The target is a TRCF domain-containing protein from Gammaproteobacteria.

Target sequence: MLREPAQNLFHITELKLEANALGIKKIDFGRHGGRILFGAKPNVDVEKIIALIQGEPKVYKMEGGDKLRVIKEMAEGEERVKTLGKILEMLV

Starting nanobody, numbered sequentially along its chain: QVQLVESGGGLVQAGGSLRLSCAASGSVLAKGQTGWYRQAPGKQRELVAAIKINGRISYADSVKGRFTLSRDNAKNTVYLQMNSLKPEDTAVYYCNVFEGRIYWGQGTQVTVSS

Computed backbone of the complex, before any changes:
């Protein structure tokens, strides 16, 4: 069984904990982009979501009012983890 | 579905005052994050005042000391008292609420003449 390096596994777990603490209900990232679905009681100041969308409108969009859509090519899993980490850091 | 209705905008001379109201359907303003944003022609929508998650009220630097946000949970209404108005405060003012989904009102025009 091939295992991820301990550092990467710890980082992924930390990101899941941060997302849960922010009230994020679902994260769905793939090669061509992703979506972050907010729950009913998000622990994120909405100003930060609006700032992402306005600052990089070709990369971030609000879909249906409850999903942050991420439009970015992320062919490698490491790129997806890095991108998610950046987004969560900006929402904290 | 949540509906937000702003009112209280209009034309006012510099130095004057206006009070904006945002009435919401249901009790969403008591439970969600709410705030006021404004958009001047050719600019992006900017924060004016908001009730943060921690319950504190945050103001843009350009309006501190002149604008006051308040909330009346019994009326499911949030207010923006705008004093000492300046021409640069001219904009469409929007309220919003975020309770897992972002809702915006239609906006109310505020025009401050010199």
């Amino acid at each position: 069984m091939l295992r991820e390096p301990a550092q990467n596994l710890f980082h992924i777990t930390e990101l899941k904990l941060e997302a849960n603490a922010l009230g994020i209900k679902k994260i769905d990232f793939g090669r061509h982009g992703g979506r972050i679905l907010f729950g009913a009681k998000p622990n994120v100041d909405v100003e930060k979501i609006i700032a992402l969308i306005q600052g990089e409108p070709k990369v971030y969009k609000m879909e249906g009012g409850d999903k942050l859509r991420v439009i970015k090519e992320m062919a490698e899993g490491e790129e997806r983890v890095k991108t998610l980490g950046k987004i969560l850091e900006m929402l904290v | 579905q949540v509906q937000l209705v702003e009112s209280g905008g209009g034309l006012v001379q510099a130095g004057g005052s206006l009070r904006l109201s945002c009435a919401a359907s249901g009790s969403v303003l008591a439970k969600g994050q709410t705030g006021w944003y404004r958009q001047a022609p050719g600019k992006q929508r900017e924060l004016v005042a908001a009730i943060k998650i921690n319950g504190r009220i945050s103001y843009a630097d350009s309006v501190k000391g002149r604008f006051t946000l308040s909330r009346d949970n019994a009326k499911n209404t949030v207010y923006l008292q705008m004093n000492s108005l300046k021409p640069e405060d001219t904009a469409v003012y929007y309220c919003n609420v975020f309770e897992g989904r972002i809702y915006w009102g239609q906006g109310t025009q505020v025009t401050v003449s010199s």

All structures and binding effects described here were computed, and none is an experimental measurement.

The first candidate carried the binder mutations Glu99Ala, Gly100Thr and Arg101Thr in CDR3. Its predicted affinity sank far below that of the parent, the best design so far. Arg101 had formed a salt bridge with target Asp66 and a hydrogen bond to the target's Gly64 backbone, while binder residues 99 and 100 only grazed the surface. Losing the arginine was a plausible cause, but the candidate had no reliable pose to inspect.

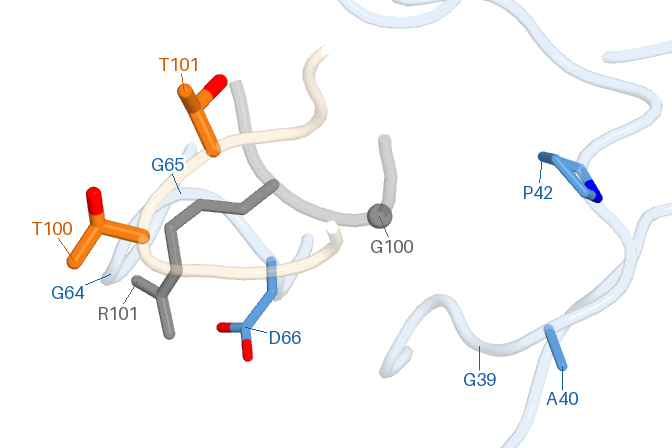
Arg101Thr and Gly100Thr near target Ala40, Gly64 and Asp66, with old side chains in gray, new ones in orange and target residues in blue. In every panel, a dashed line is a polar contact in that particular model; a bond that most other predictions lack is treated as absent in the text.

Next came Gln33Leu, Ile53Phe and Arg101Ser. Their modelled effect on binding was severely detrimental. In CDR1, Gln33 had hydrogen-bonded to the backbone of target Val44 and Val46, which a leucine side chain cannot do. In CDR2, Ile53 had rested against target Asn43, Val44 and Asp45. With the arginine also gone and no dependable complex, the causes could not be separated.

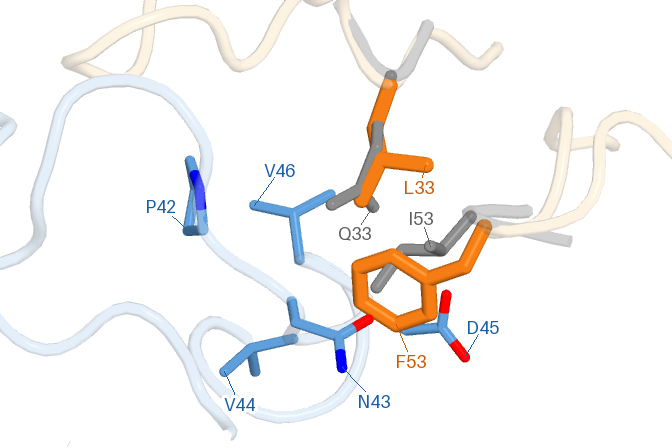
Ile53Phe and Gln33Leu, overlaid on the parent's pose beside target residues Pro42 to Val46.

With Asn96Asp, Phe98Gln and Gly100Leu, predicted association deteriorated sharply. Binder Asn96 had been peripheral, but Phe98 in CDR3 had sat against a hydrophobic patch of target Phe38, Pro42, Val46 and Ile49. No convincing pose emerged, perhaps because polar glutamine replaced the ring poorly.

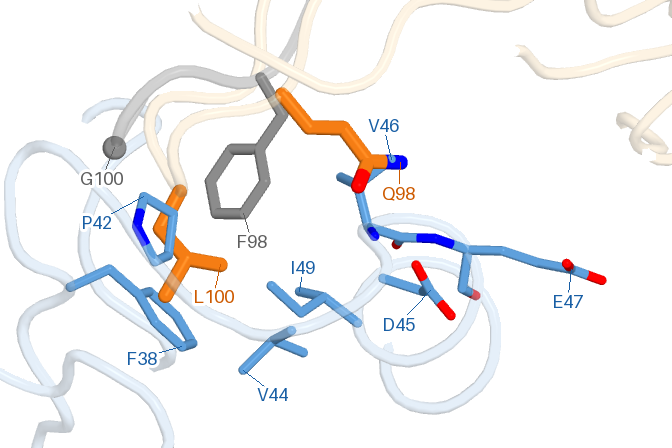
Gly100Leu and Phe98Gln, overlaid on the parent's pose near target Phe38, Pro42, Val46 and Ile49.

Gly100Ala was tried alone, and its computed affinity fell below the parent's. Where glycine had only brushed the target, alanine touched target Ala40 and made a backbone hydrogen bond with it. These added contacts did not explain the decline. Glycine may allow a loop shape that other residues strain to adopt.

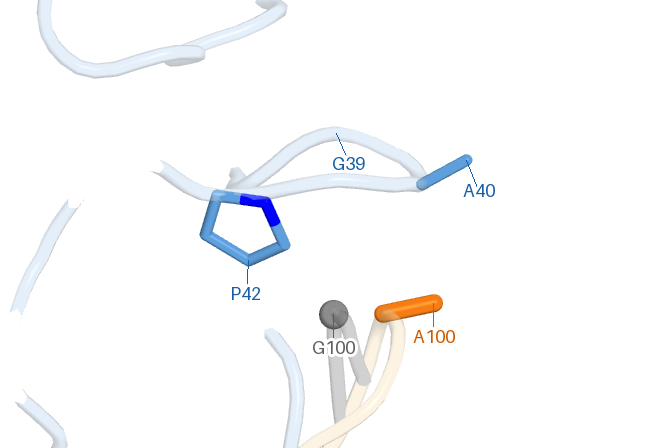
Gly100Ala beside target Gly39, Ala40 and Pro42.

The predicted effect of Gln33Tyr, Gly100Arg and Ile102Asn was strongly detrimental. Ile102 in CDR3 had lain against target Val46 and Met62, with a backbone hydrogen bond to target Gly65. Asparagine probably suited those nonpolar side chains poorly, although the binder also lost its Gln33 amide and flexible Gly100. The candidate could not be placed with confidence.

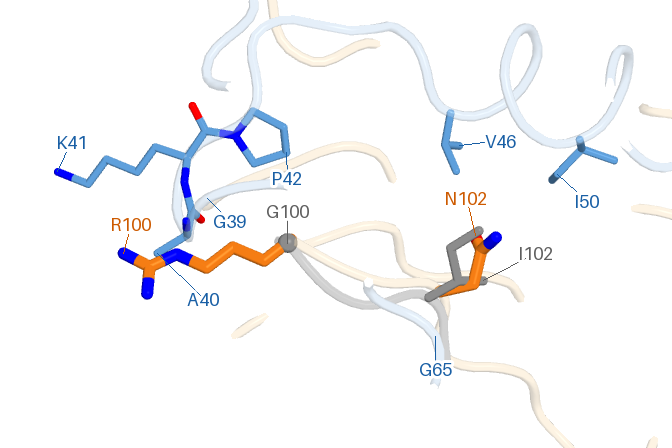
Ile102Asn and Gly100Arg, overlaid on the parent's pose near target Ala40, Val46, Ile50 and Gly65.

With Lys52Asn, Ile53Thr and Phe98Ile, modelled association became far weaker. Lys52 in CDR2 had formed salt bridges with target Asp45 and Glu47, which neutral asparagine cannot supply. The other two mutations shrank hydrophobic side chains at the interface. Any of these losses could have contributed, and the binding geometry was left unresolved.

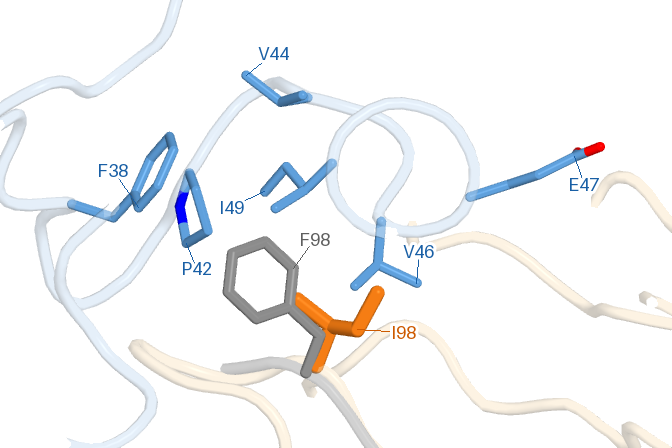
Phe98Ile, overlaid on the parent's pose among target Phe38, Pro42, Val46 and Ile49.

The Phe98Arg candidate's predicted affinity dropped far below the parent's. The nanobody adopted a different pose, in which Arg98 formed a salt bridge with target Glu18, hydrogen-bonded to the target's Gly85 backbone and leaned on its Leu88 and Glu89. This single mutation suggested that the original hydrophobic patch accommodated an aromatic ring much better than a charged group.

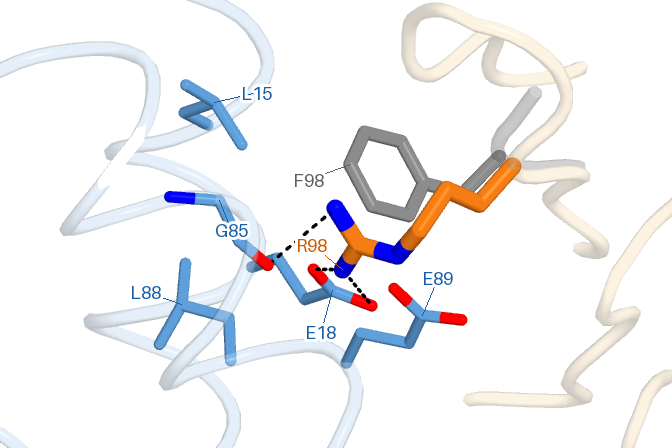
Phe98Arg near target Glu18, Gly85, Leu88 and Glu89, with the parent laid onto the new pose.

The computed effect of Phe98Ile, Gly100Asn and Arg101Phe was highly unfavorable. No trustworthy pose was found. Isoleucine kept binder position 98 hydrophobic but lacked the ring's broad face, and phenylalanine at 101 offered no charge to target Asp66. Either might have mattered, as might the lost glycine.

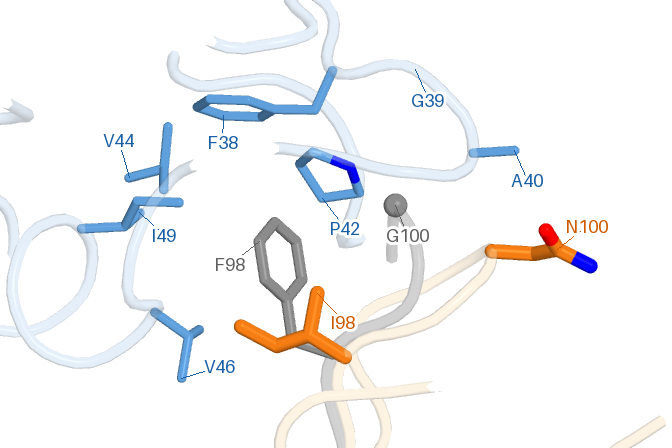
Gly100Asn and Phe98Ile, overlaid on the parent's pose near target Phe38, Ala40, Pro42 and Val46.

With Ile53Thr, Phe98Ser and Ile102Val, predicted association worsened greatly. All three trimmed nonpolar surface from binder residues that had touched the target, and the placement became uncertain. Serine seemed especially unlikely to cover the patch around target Phe38, though its share of the loss was not isolated.

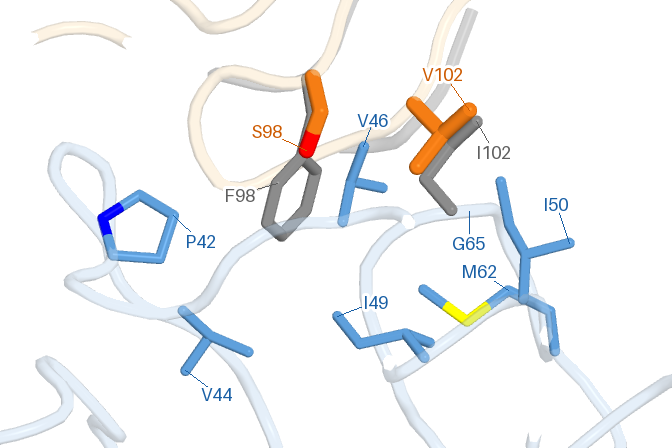
Ile102Val and Phe98Ser, overlaid on the parent's pose near target Pro42, Val46, Ile49 and Met62.

Another candidate combined Lys52Ser, Glu99Lys and Gly100Pro. Its expected affinity lay far below the parent's. Serine removed the charge that had paired with target Asp45 and Glu47, position 99 reversed its charge, and proline restricted the CDR3 backbone. Without a credible pose, each remained only a possible explanation.

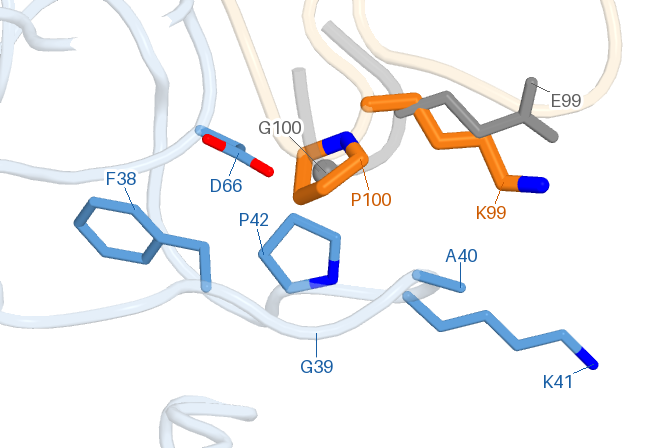
Gly100Pro and Glu99Lys, overlaid on the parent's pose near target Ala40, Lys41, Pro42 and Asp66.

The predicted effect of Phe98Trp on binding was favorable. Tryptophan kept the contacts with target Phe38, Pro42 and Val46, reached target Asp66 instead of Ile49, and added a hydrogen bond to the target's Ala40 backbone. Its larger ring, which carries a hydrogen-bond donor, apparently suited a hydrophobic patch edged by exposed backbone. Elsewhere, binder Ser58 gained a hydrogen bond to target Glu47 and binder Ile102 reached target Ile50, while binder Lys52 and Arg101 lost their salt bridges. This candidate became the parent.

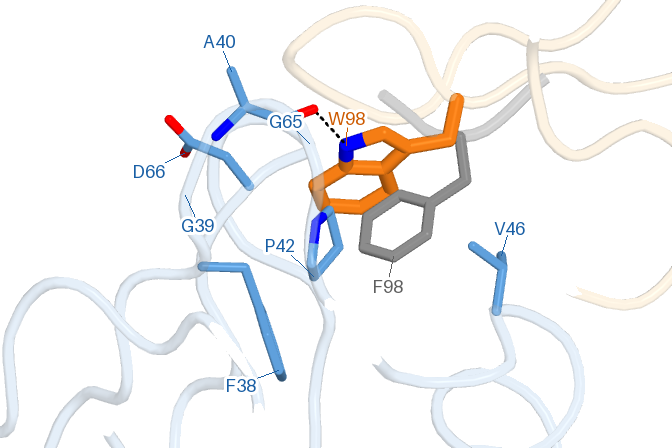
Phe98Trp among target Phe38, Ala40, Pro42, Val46 and Asp66.

With Trp98Ser, Arg101His and Ile102Ser, modelled association deteriorated badly relative to the new parent. The serines removed the indole from the hydrophobic patch and the isoleucine from beside target Ile50, while histidine shortened a side chain that had lain along target Gly65 and Asp66. So much lost CDR3 packing plausibly explained why no clear pose remained.

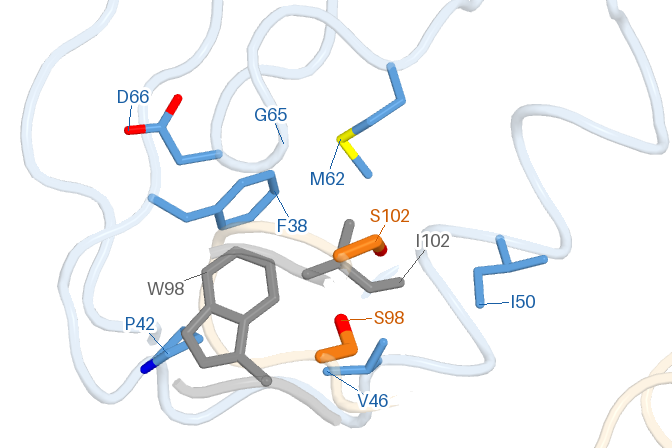
Trp98Ser and Ile102Ser, overlaid on the parent's pose near target Phe38, Pro42, Val46 and Ile50.

Gly32Tyr, Glu99Thr and Ile102Leu came together, and the candidate's predicted affinity rose above the parent's. Binder positions 32 and 99 had lacked steady contacts. Now Tyr32 in CDR1 rested on target Lys41, and Thr99 made a backbone-to-backbone hydrogen bond with that lysine. Leu102 kept the contact with target Ile50 and the bond to target Gly65, and also reached the target's Val46 and Met62, perhaps because its different branching fitted better.

Binder Lys52 regained its salt bridge to target Glu47, which lost its bond with binder Ser58. Trp98 touched target Ile49 and moved its hydrogen bond from the backbone of target Ala40 to Val44. No single mutation could be credited, and all three passed into the new parent.

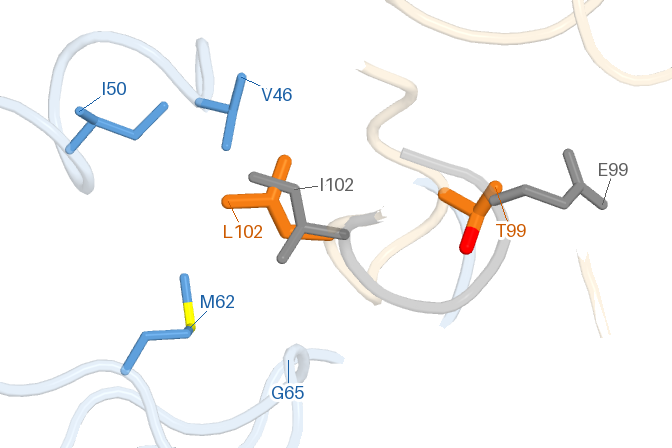
Ile102Leu and Glu99Thr, shown with target Val46, Ile50, Met62 and Gly65.

The computed effect of Ser58Lys in CDR2 was about neutral. Serine had no consistent contact in this parent, whereas lysine lay against target Glu47 and formed a salt bridge. That glutamate already had binder Lys52 as a partner, so a second charge may have added little. The mutation was not kept.

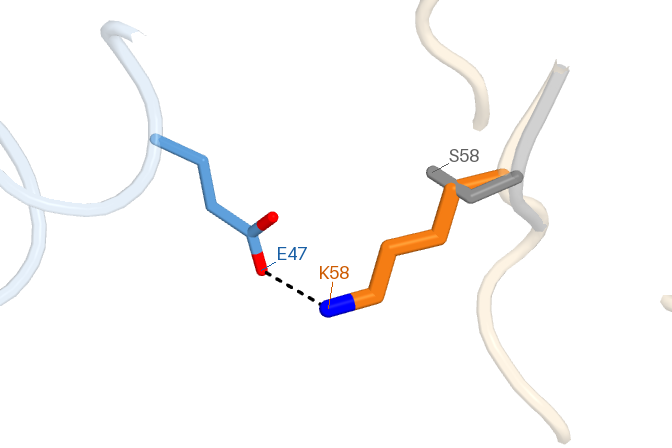
Ser58Lys beside target Glu47.

With Leu102Asp, predicted association fell steeply. Leucine had nestled against target Val46, Ile50 and Met62, and the aspartate candidate had no reliable pose. Burying a carboxylate among nonpolar side chains strips away its water without offering a partner, which was the likely problem.

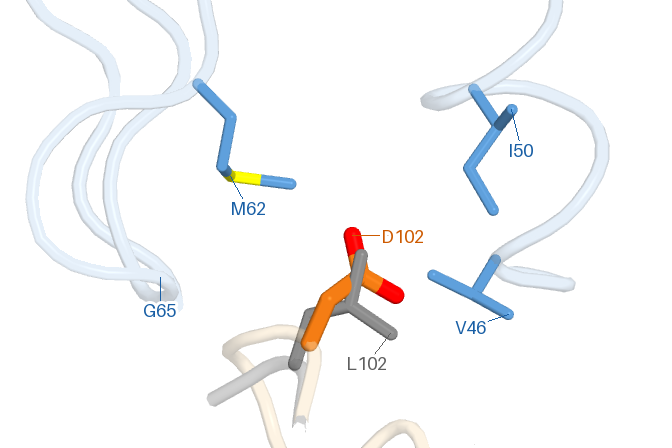
Leu102Asp, overlaid on the parent's pose near target Val46, Ile50, Met62 and Gly65.

The Ile53Val candidate's modelled affinity stayed roughly level with the parent's. Isoleucine had touched target Asn43 and Asp45, bonding to the latter through its backbone, while valine only skimmed target Lys41. Target Asp45 gained a hydrogen bond from binder Gln33 and a salt bridge from binder Lys52, although Lys52 lost its packing there and Gln33 lost its bond to target Val44. These exchanges may have balanced out, and the parent was retained.

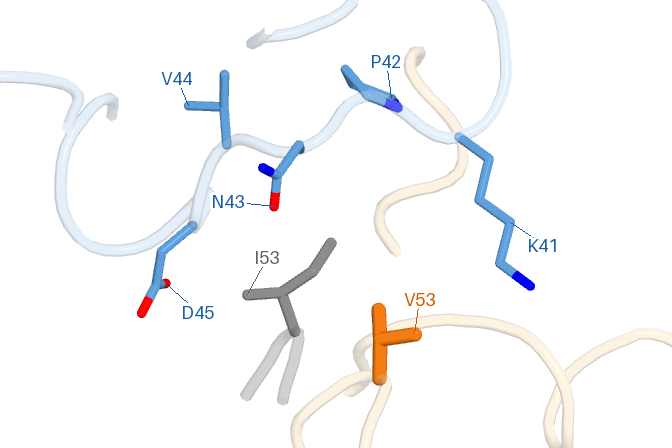
Ile53Val beside target Lys41, Asn43 and Asp45.

The best design overall carried Gly32Tyr, Phe98Trp, Glu99Thr and Ile102Leu, and was predicted to bind far better than the starting nanobody, with a confidently modelled interface.

Its sequence: QVQLVESGGGLVQAGGSLRLSCAASGSVLAKYQTGWYRQAPGKQRELVAAIKINGRISYADSVKGRFTLSRDNAKNTVYLQMNSLKPEDTAVYYCNVWTGRLYWGQGTQVTVSS

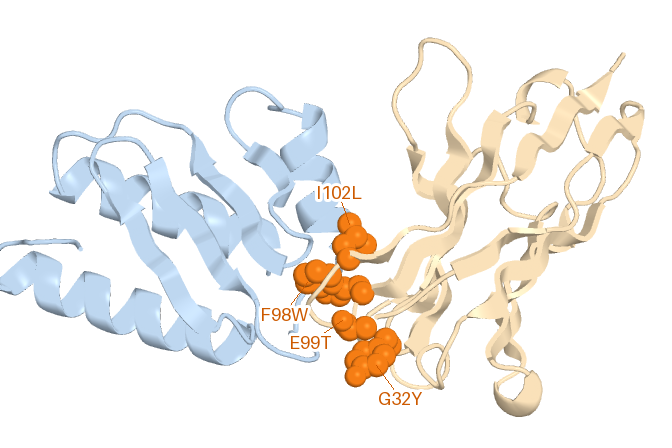
The final complex, with the target in pale blue, the binder in pale orange and side chains that differ from the start as orange spheres.

The predictions favored a binder that covered the target's hydrophobic surface with two CDR3 side chains. Position 98 did best with a large aromatic, tryptophan, against target Phe38, Pro42, Val46 and Ile49. Position 102 suited an aliphatic residue such as leucine against target Val46, Ile50 and Met62. Framework Tyr37 and Trp104 also covered target Ile50, though neither was varied.

Around this core, the favored design kept polar partners: binder Gln33 for the backbone of target Val44 and Val46, binder Lys52 for target Glu47, binder Arg101 for target Asp66, and framework Gln44 and Arg45 for target Gln54. Binder Tyr32 and Thr99 engaged target Lys41. None of these was tested alone.

The predictions argued for keeping the binder's Gly100 and avoiding charge at 98 or 102, and probably small polar residues there too. Valine at binder position 53 and lysine at 58 were tolerated but brought no predicted gain.